# Computed Sequence Changes in a Nanobody Against a DUF4878 Domain Protein

The target is a DUF4878 domain-containing protein from Bacillales, and the binder is a nanobody of 125 residues. Structures and binding effects alike are computed here, not measured, and none should be taken as an experimental finding. Residues are numbered sequentially along each chain shown, not by an antibody scheme.

Target sequence: MKRLVTVLLGTIWLAGCGSSGPAVEELDRVPREVEEAIETEHSLQMIDNGTASYLVFRTYLSVKPEFETRGSTLIIDLKEAPPKSDQIKTHVYKVETDWKLDTIETRINGEPAPFAVITSI

Starting nanobody sequence: DVQLVESGGGLVNPGGSLRLSCAASGRTSRIYMMGWFRQAPGKEREFVVAIFRSGRTKDAVSLEGRFTISRDNAKNTVYLQINSLRPEDTAVYYCASSEIRFVPPELSESAFNYWGQGTLVTVSS

Backbone model:
């Protein structure tokens, strides 16, 4: 099992380890208060409700997120990948608030991408 | 809401030091970051220094470490220590706070929700 995972699923092992990094989870069901705060004219938005931060990324593509921690900064790289949809998708990631980091840096396909809007709800 | 009140501004000679205070009141339990900005006459307001809930600090590189922030949690108060004052440090100094849990590492004005009315620091030339 371990050897098979190491060879076949190196990337998944890192993601499956979810390991020493923050608890960052893509949501299948978005909390209503968060969904209502999404501004669909923006591709990248942060929504904060006092207990968690929600990173919202809208694109026609699938997204394969990569995470790393540098000092007190969480770096989230949103890698776009096939398949492309004919409808725009809204990807929502929950960042767990009990985690001891100070800042978050977002990248899209490796390039720094500032939030269009940061909303406190 | 959060209310921020700065104090400690005044007239200072070049080379001197000054300590500003900022007392926070209201819903202080959601403050994740406090910091200082300044606005010199005719200039845009610029970042000076901030302190995170963790106790870590970040300062503007251009200010060469002359500005130090500290915090007294019991009083919900942050302090700005300004050393080796220069005439170009003449500005209105603003306290700001953020209830945003995770902000971008570039600490612009948009990272801060609440602002004080400012306190004037004048360094004689």
């Amino acid at each position: 099992m371990k050897r098979l995972v190491t060879v076949l699923l190196g990337t998944i092992w890192l993601a499956g380890c979810g390991s020493s990094g923050p608890a960052v989870e893509e949501l299948d069901r978005v909390p209503r208060e968060v969904e209502e705060a999404i501004e669909t004219e923006h591709s990248l938005q942060m929504i904060d409700n006092g207990t968690a931060s929600y990173l919202v990324f809208r694109t026609y593509l699938s997204v394969k997120p990569e995470f790393e921690t540098r000092g007190s900064t969480l770096i989230i790289d949103l890698k776009e990948a096939p398949p492309k949809s004919d409808q725009i998708k809204t990807h929502v990631y929950k960042v767990e608030t009990d985690w001891k980091l100070d800042t978050i840096e977002t990248r899209i396909n490796g390039e720094p991408a500032p939030f269009a809007v940061i909303t406190s709800i | 809401d959060v209310q921020l009140v700065e104090s400690g501004g005044g007239l200072v000679n070049p080379g001197g030091s000054l300590r500003l205070s900022c007392a926070a009141s209201g819903r202080t339990s959601r403050i994740y970051m406090m910091g200082w900005f300044r606005q010199a006459p005719g200039k845009e307001r610029e970042f000076v220094v901030a302190i995170f809930r963790s106790g870590r600090t970040k300062d503007a590189v251009s200010l060469e470490g002359r500005f130090t922030i500290s915090r007294d949690n019991a009083k919900n108060t942050v302090y700005l220590q300004i050393n080796s004052l220069r005439p170009e440090d003449t500005a209105v100094y603003y306290c700001a706070s953020s209830e945003i849990r995770f902000v971008p590492p570039e600490l612009s004005e948009s990272a801060f929700n609440y602002w004080g009315q400012g306190t004037l620091v004048t360094v004689s030339s």

The starting design meets a surface built from target strands and loops. From CDR1, binder Y32 hydrogen-bonds to the backbone of target G50. From CDR2, F52 lies against target D102 and T103, S54 hydrogen-bonds to D102, and R56 forms a salt bridge with D102 while also touching S72.

CDR3 supplies the rest. Binder R101 makes a backbone hydrogen bond to target D48, and its side chain bonds to the backbone of T97. F102 rests on V95, L101 and I104, while V103 pairs backbone to backbone with I104. I100 covers I118, P104 covers F115 and I118, and P105 sits against T103 and E105. Each candidate below is compared with the best design so far.

## 1. Candidate R101G

Our model estimates that R101G strongly diminishes binding, so R101 is kept. This CDR3 arginine bonds through its backbone to target D48 and through its side chain to the backbone of T97. The model does not place G101 reliably, so its new contacts cannot be read. Glycine has no side chain with which to replace the arginine's bond to T97, which probably contributes to the large predicted loss.

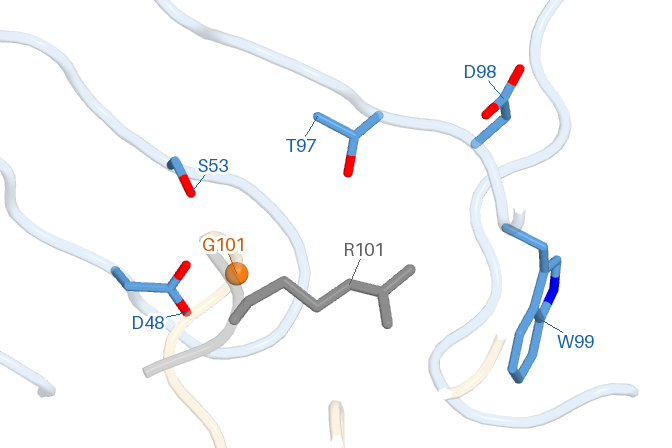
R101G with the old side chain in gray, the new residue in orange and target residues D48, S53, T97, D98 and W99 in blue. Each close-up shows one of several predicted models, with close polar atoms joined by dashes; a bond that most other predictions lack is treated as absent in the text.

## 2. Candidate P105R

Following P105R, the complex with the target is predicted to be about equally stable, and the replacement is not carried forward. In CDR3, P105 lies against target T103 and E105. R105 instead reaches T73, forms a salt bridge with E105 and adds a backbone pairing with I104. Binder R101 also gains a hydrogen bond to the backbone of target T51. The positive charge of arginine suits acidic E105, but these added contacts bring no clear predicted gain.

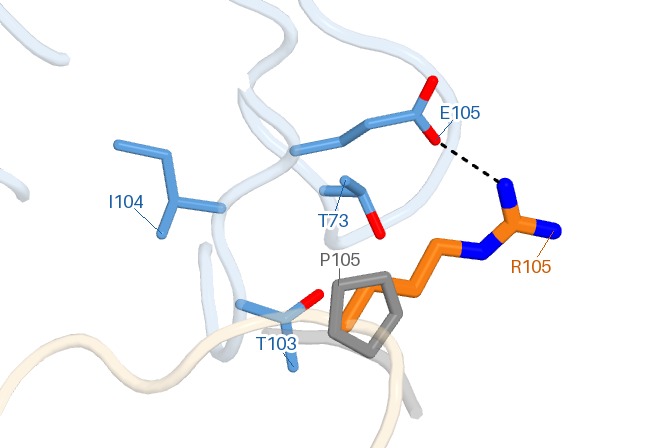
P105R beside target residues T73, T103, I104 and E105.

## 3. Candidate P104R, P105A

So here's the deal with the P104R, P105A variant: it is predicted to bind the target worse, and the best design so far stands. Both replacements are in CDR3, where P104 covers target F115 and I118 and P105 covers T103 and E105. Neither new side chain is placed with confidence, so the contacts do not settle the cause. Two nonpolar prolines are lost together, and this candidate cannot divide the predicted loss between them.

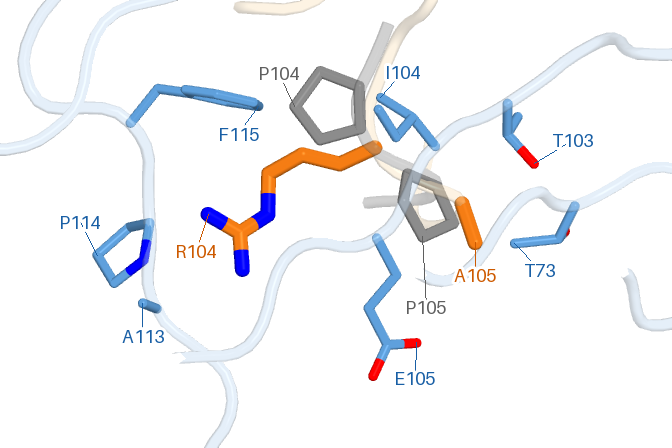
P104R and P105A near target residues T73, T103, I104, E105, A113, P114 and F115.

## 4. Candidate R56N, A111Y

As a result of R56N and A111Y together, affinity toward the target is predicted to be gained, and both are carried forward. In CDR2, R56 touches target S72 and D102 and has a salt bridge with D102; N56 keeps a hydrogen bond to D102 but gives up the charge. In CDR3, A111 has no steady target contact, whereas Y111 lies against I118. The larger aromatic side chain may help by covering that nonpolar residue, but the pair does not show which replacement matters more.

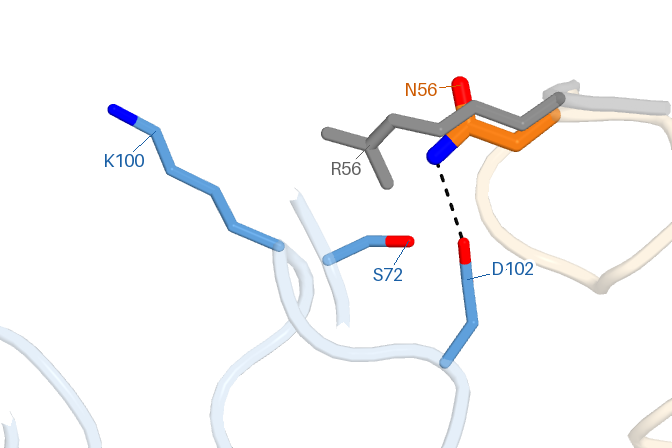
R56N, one of this candidate's two replacements, near target residues S72, K100 and D102.

## 5. Candidate Y111L

Our model estimates that Y111L leaves binding about unchanged, so Y111 stays. The tyrosine in CDR3 rests on target I118, while L111 makes only faint contact there. Binder F102 gains a contact with target T97 elsewhere. Leucine is smaller than tyrosine but still nonpolar, which may be why it is tolerated beside isoleucine.

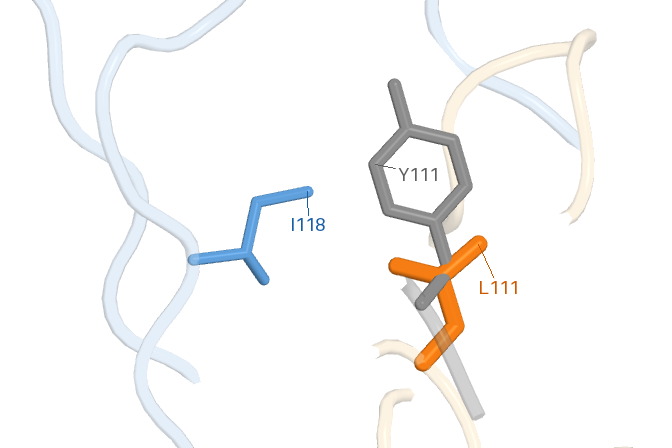
Y111L beside target residue I118.

## 6. Candidate K58Q, P104L

Following K58Q and P104L, the complex with the target is predicted to be much less stable, and neither replacement is kept. In CDR2, residue 58 has no steady target contact before or after. In CDR3, P104 leaves target F115 and I118, and L104 only grazes T103, I104 and E105. Binder Y32 also loses its bond to the backbone of G50, and R101 its backbone bond to D48. Leucine is nonpolar like proline, so polarity does not explain the result; the lost contacts may, although K58Q cannot be excluded as a contributor.

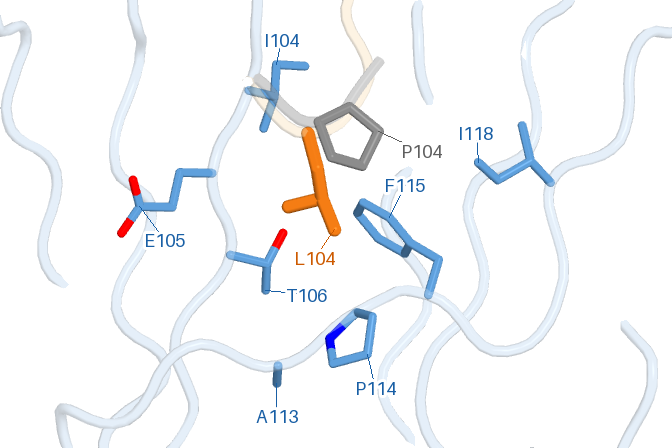
P104L, one of this candidate's two replacements, near target residues I104, E105, T106, A113, P114, F115 and I118.

## 7. Candidate F102Y

So here's the deal with the F102Y variant: it is predicted to bind the target better, and it becomes the best design so far. In CDR3, F102 rests on target L101 and I104. Y102 keeps both contacts, adds D102 and hydrogen-bonds to the backbone of D98. Binder R101 also gains a bond to the backbone of G50 and a contact with T51. Tyrosine keeps the aromatic ring and adds a polar hydroxyl, which probably lets it serve both the nonpolar and the polar parts of this site.

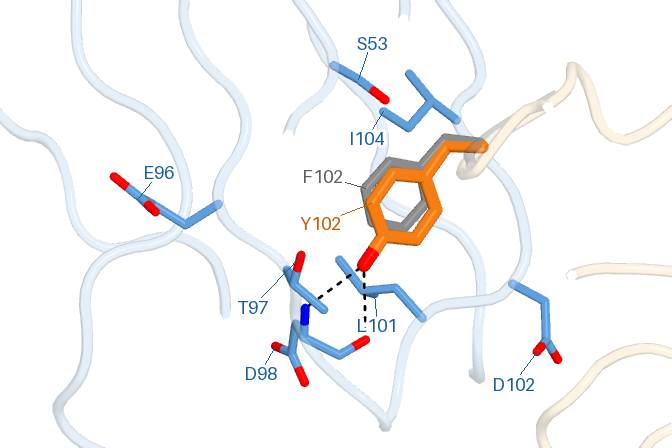
F102Y among target residues S53, E96, T97, D98, L101, D102 and I104.

## 8. Candidate P105G

As a result of P105G, a large share of affinity toward the target is predicted to be lost, and P105 is retained. This CDR3 proline lies against target T103 and E105; G105 has only slight contact with T103 and I104. Binder E99 also loses target S120, and Y102 loses D102. Glycine offers no side chain to fill the space, a likely part of the predicted weakening.

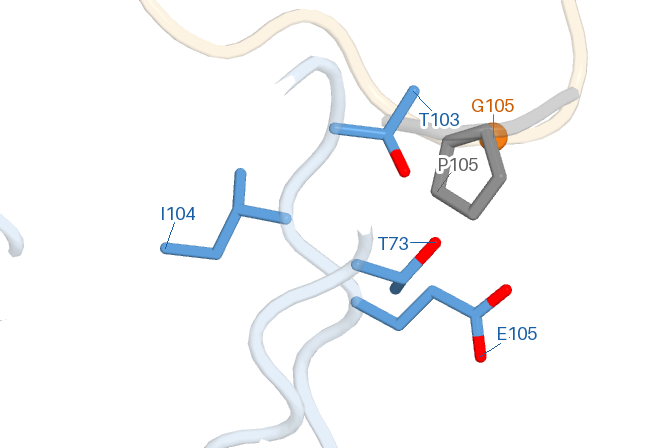
P105G beside target residues T73, T103, I104 and E105.

## 9. Candidate P105A

Our model estimates that P105A diminishes binding, so the proline again remains. At this CDR3 position, A105 makes only light contact with target T103 and I104, and the proline's contact with E105 disappears. Binder Y102 gains a hydrogen bond to the backbone of E96 but loses D102, while P104 loses F115. Alanine is nonpolar but smaller than proline, so reduced coverage is a plausible reason for the predicted loss.

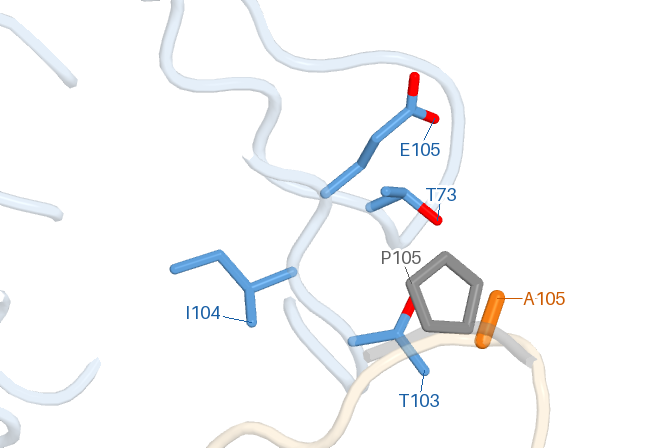
P105A beside target residues T73, T103, I104 and E105.

## 10. Candidate F52W, Y111Q

Following F52W and Y111Q, the complex with the target is predicted to be less stable, and neither replacement is adopted. In CDR2, W52 keeps F52's contacts with target D102 and T103 and adds a hydrogen bond to the backbone of D102. In CDR3, Q111 keeps only a trace of Y111's contact with I118. Binder R101 also loses T51, and P104 loses F115. Swapping an aromatic side chain for a polar one beside I118 may contribute, but the pair alone cannot assign the effect.

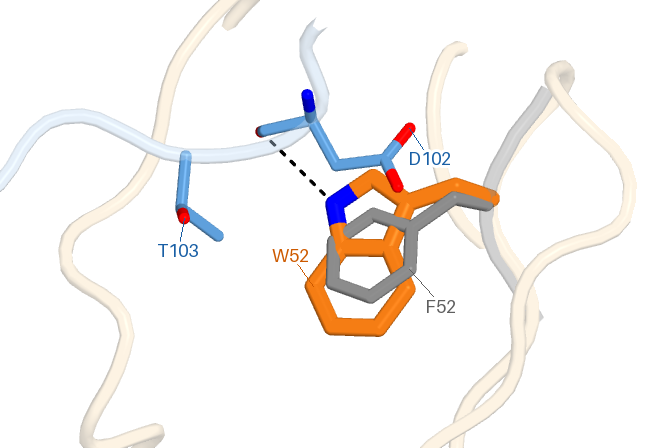
F52W, one of this candidate's two replacements, beside target residues D102 and T103.

## 11. Candidate P105K

So here's the deal with the P105K variant: it is predicted to bind the target much worse, and P105 stays in place. This CDR3 lysine touches target T73, T103 and I104 only lightly and forms no salt bridge with E105. Binder Y102 gains T97 but loses D102, while R101 loses its bond to the backbone of G50 and its contact with T51. A positive charge near acidic E105 is evidently not enough by itself; the lack of firm contact is the likelier problem.

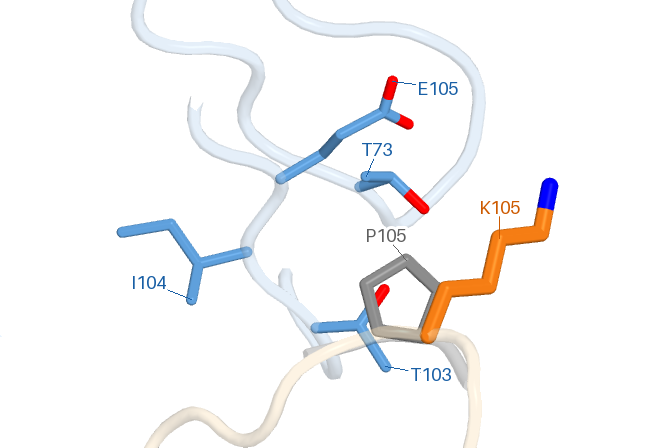
P105K beside target residues T73, T103, I104 and E105.

## 12. Candidate Y111Q

As a result of Y111Q, affinity toward the target is predicted to be lost, and Y111 is kept. Tested alone, the CDR3 glutamine has no steady target contact, whereas the tyrosine rests on I118. Binder P104 also loses its contact with F115. Glutamine is polar and probably a poor match for nonpolar I118.

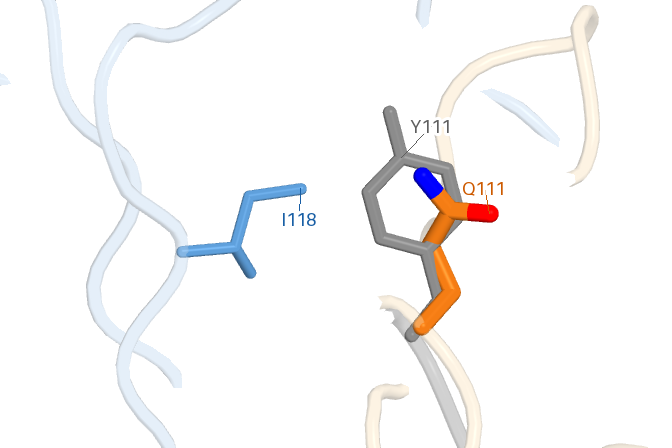
Y111Q beside target residue I118.

## 13. Candidate I100V

Our model estimates that I100V leaves binding about unchanged, so I100 remains. In CDR3, I100 lies against target I118; V100 keeps that contact and also meets D48 and S120. Binder R30 gains a salt bridge with D48 and a contact with G50, and Y102 gains T103. Against this, E99 loses S120, R101 loses T51 and P104 loses I118. Valine is only slightly smaller and equally nonpolar, consistent with the small predicted effect.

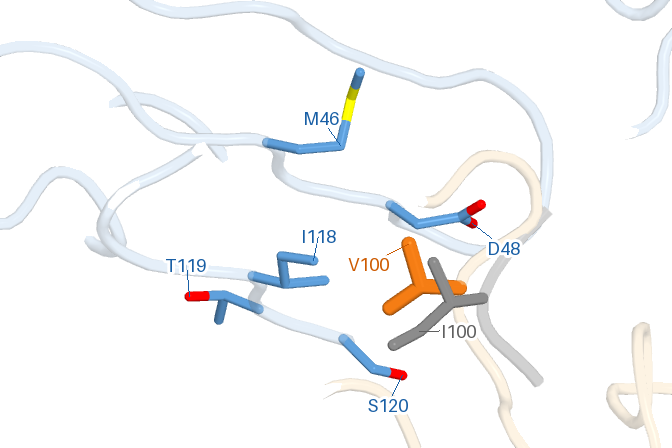
I100V near target residues M46, D48, I118, T119 and S120.

## 14. Candidate R101Y

Following R101Y, the complex with the target is predicted to be about equally stable, and the arginine is retained. Y101 keeps the backbone hydrogen bond to target D48 and the contact with T97, and its side chain bonds to the backbone of D98. It gives up the arginine's bonds to T97 and the backbone of G50, and its contact with T51. Elsewhere, binder R30 gains a salt bridge with D48, while Y102 trades its contact with D102 for a bond to the backbone of E96. A large side chain that can hydrogen-bond seems able to stand in for arginine here, even without the charge.

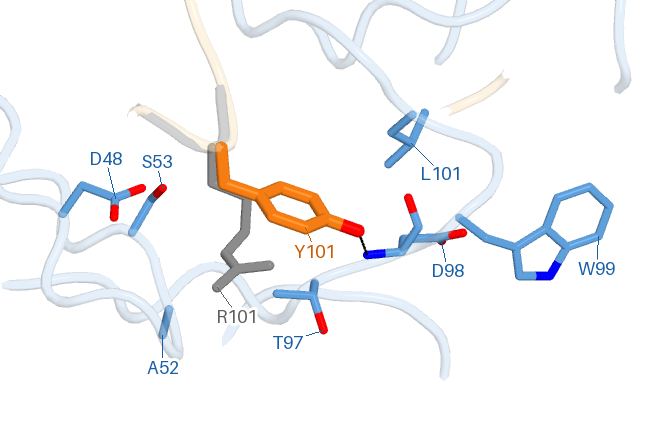
R101Y among target residues D48, A52, S53, T97, D98, W99 and L101.

## 15. Candidate Y111R

So here's the deal with the Y111R variant: it is predicted to bind the target much worse, and it is set aside. In CDR3, R111 has only marginal contact with target I118, and the whole binder shifts on the surface. N56 and R101 pick up hydrogen bonds to S72 and S53, respectively. However, F52 loses T103, E99 loses S120, and R101 loses its backbone bond to D48. A charged side chain is a poor match for nonpolar I118, which may help explain the large predicted loss.

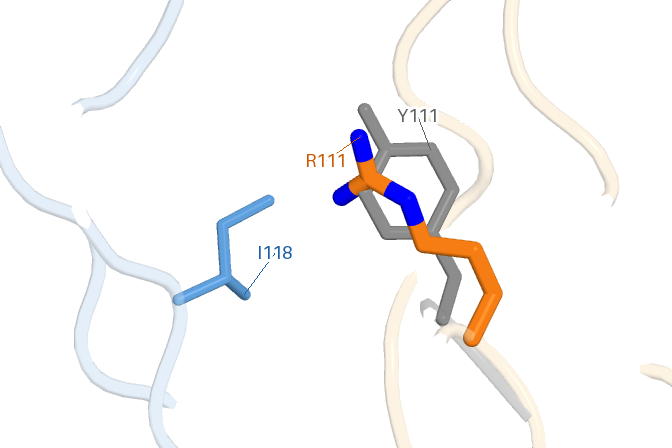
Y111R beside target residue I118.

## 16. Candidate Y102N, N113I

As a result of Y102N and N113I, much of the affinity toward the target is predicted to be lost, and both original residues stay. In CDR3, Y102 touches target L101, D102 and I104 and bonds to the backbone of D98. N102 keeps I104 but turns to S53 for its hydrogen bond. Residue 113, also in CDR3, has no steady target contact before or after. Asparagine is smaller and more polar than tyrosine, so lost nonpolar coverage is a plausible cause, though N113I may contribute.

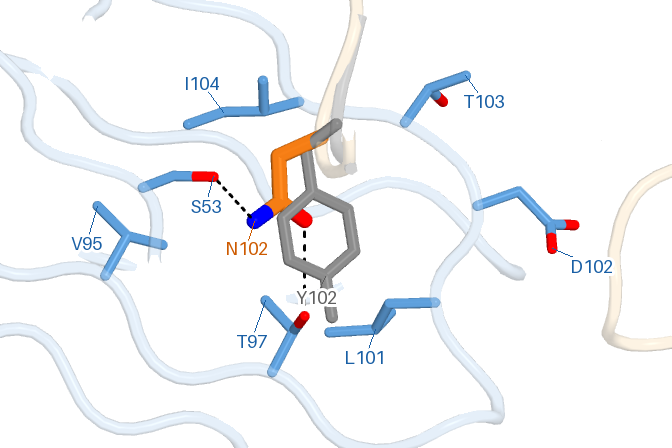
Y102N, one of this candidate's two replacements, near target residues S53, V95, T97, L101, D102, T103 and I104.

## 17. Candidate M33I

Our model estimates that M33I boosts binding, and this replacement is carried forward. Residue 33 lies in CDR1 and has no steady target contact as either methionine or isoleucine. The one listed gain is elsewhere: binder R30 forms a salt bridge with target D48. Any benefit from I33 would therefore be indirect, and the contacts do not show how it arises.

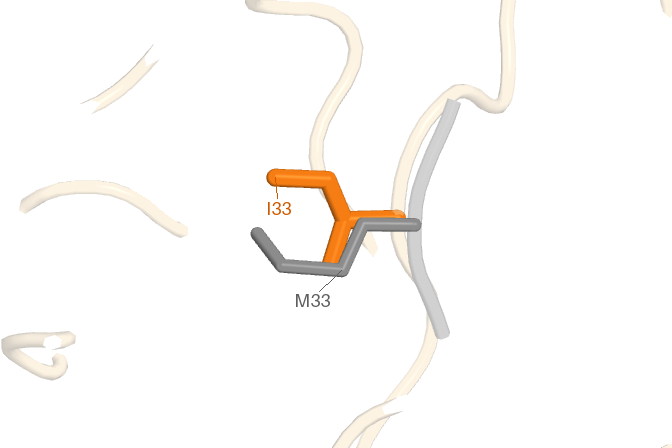
M33I, with no target residue close enough to be drawn.

## 18. Candidate Y102I

Following Y102I, the complex with the target is predicted to be about equally stable, and Y102 stays. In CDR3, I102 keeps contact with target D102 and I104 and adds M46 and T103, but loses V95, L101 and the bond to the backbone of D98. Binder R30 and R101 both lose salt bridges with D48, while S54 gains a contact with W99. Isoleucine is a sizable nonpolar side chain, which may offset the missing hydroxyl.

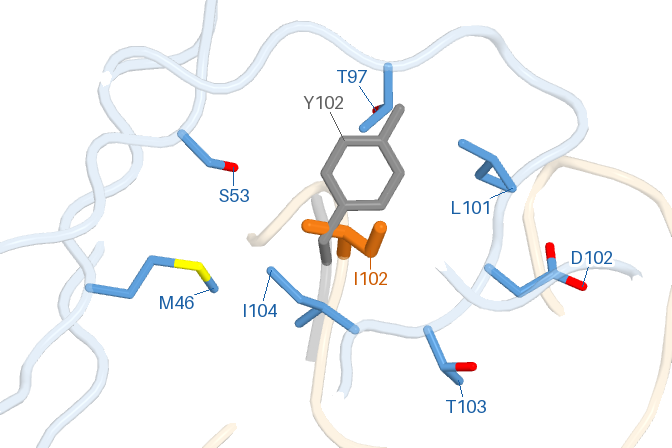
Y102I near target residues M46, S53, T97, L101, D102, T103 and I104.

## The overall best design

The overall best design is the one reached with M33I, carrying R56N, A111Y, F102Y and M33I together. It is predicted to bind far better than the starting design. In its modelled interface, binder R30 and R101 both form salt bridges with target D48, N56 and S54 hydrogen-bond to D102, Y102 spans V95, L101, D102 and I104, and Y111 covers I118.

Final nanobody sequence: DVQLVESGGGLVNPGGSLRLSCAASGRTSRIYIMGWFRQAPGKEREFVVAIFRSGNTKDAVSLEGRFTISRDNAKNTVYLQINSLRPEDTAVYYCASSEIRYVPPELSESYFNYWGQGTLVTVSS

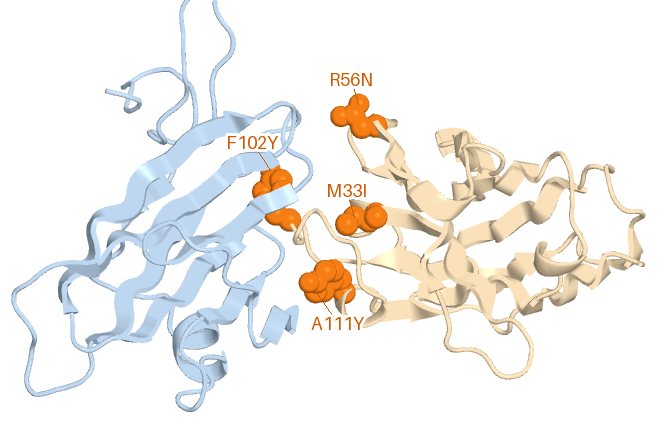
The whole final complex, with the target in pale blue, the binder in pale orange and the side chains that differ from the start as orange spheres.

## What this target wants from a binder

The predictions favor a CDR3 that covers the target's nonpolar patches while meeting its polar loops. Position 102 favors a large side chain with nonpolar character: tyrosine is predicted to improve on phenylalanine, and isoleucine does about as well as tyrosine. Asparagine fares badly, though only alongside N113I. Position 101 favors a large side chain able to hydrogen-bond, either arginine or tyrosine, and glycine is best avoided.

Position 111, facing target I118, favors tyrosine or leucine over glutamine and especially arginine. Position 105 favors proline. Glycine, alanine and lysine are all predicted to weaken binding there, while arginine is tolerated in the starting design, where it pairs with target E105. Position 104 also appears to favor proline, but both of its replacements were tested in pairs. At position 100, isoleucine and valine are interchangeable within the predictions.

In CDR2, F52 and S54 meet target D102, and asparagine at 56 is compatible with a strong predicted interface, although its own effect is not isolated. Tryptophan at 52 keeps the local contacts but shows no clear advantage in its paired test. In CDR1, isoleucine at 33 is favored for reasons the contacts leave open. Overall, the predictions favor preserving well-fitted nonpolar contacts over adding charge for its own sake.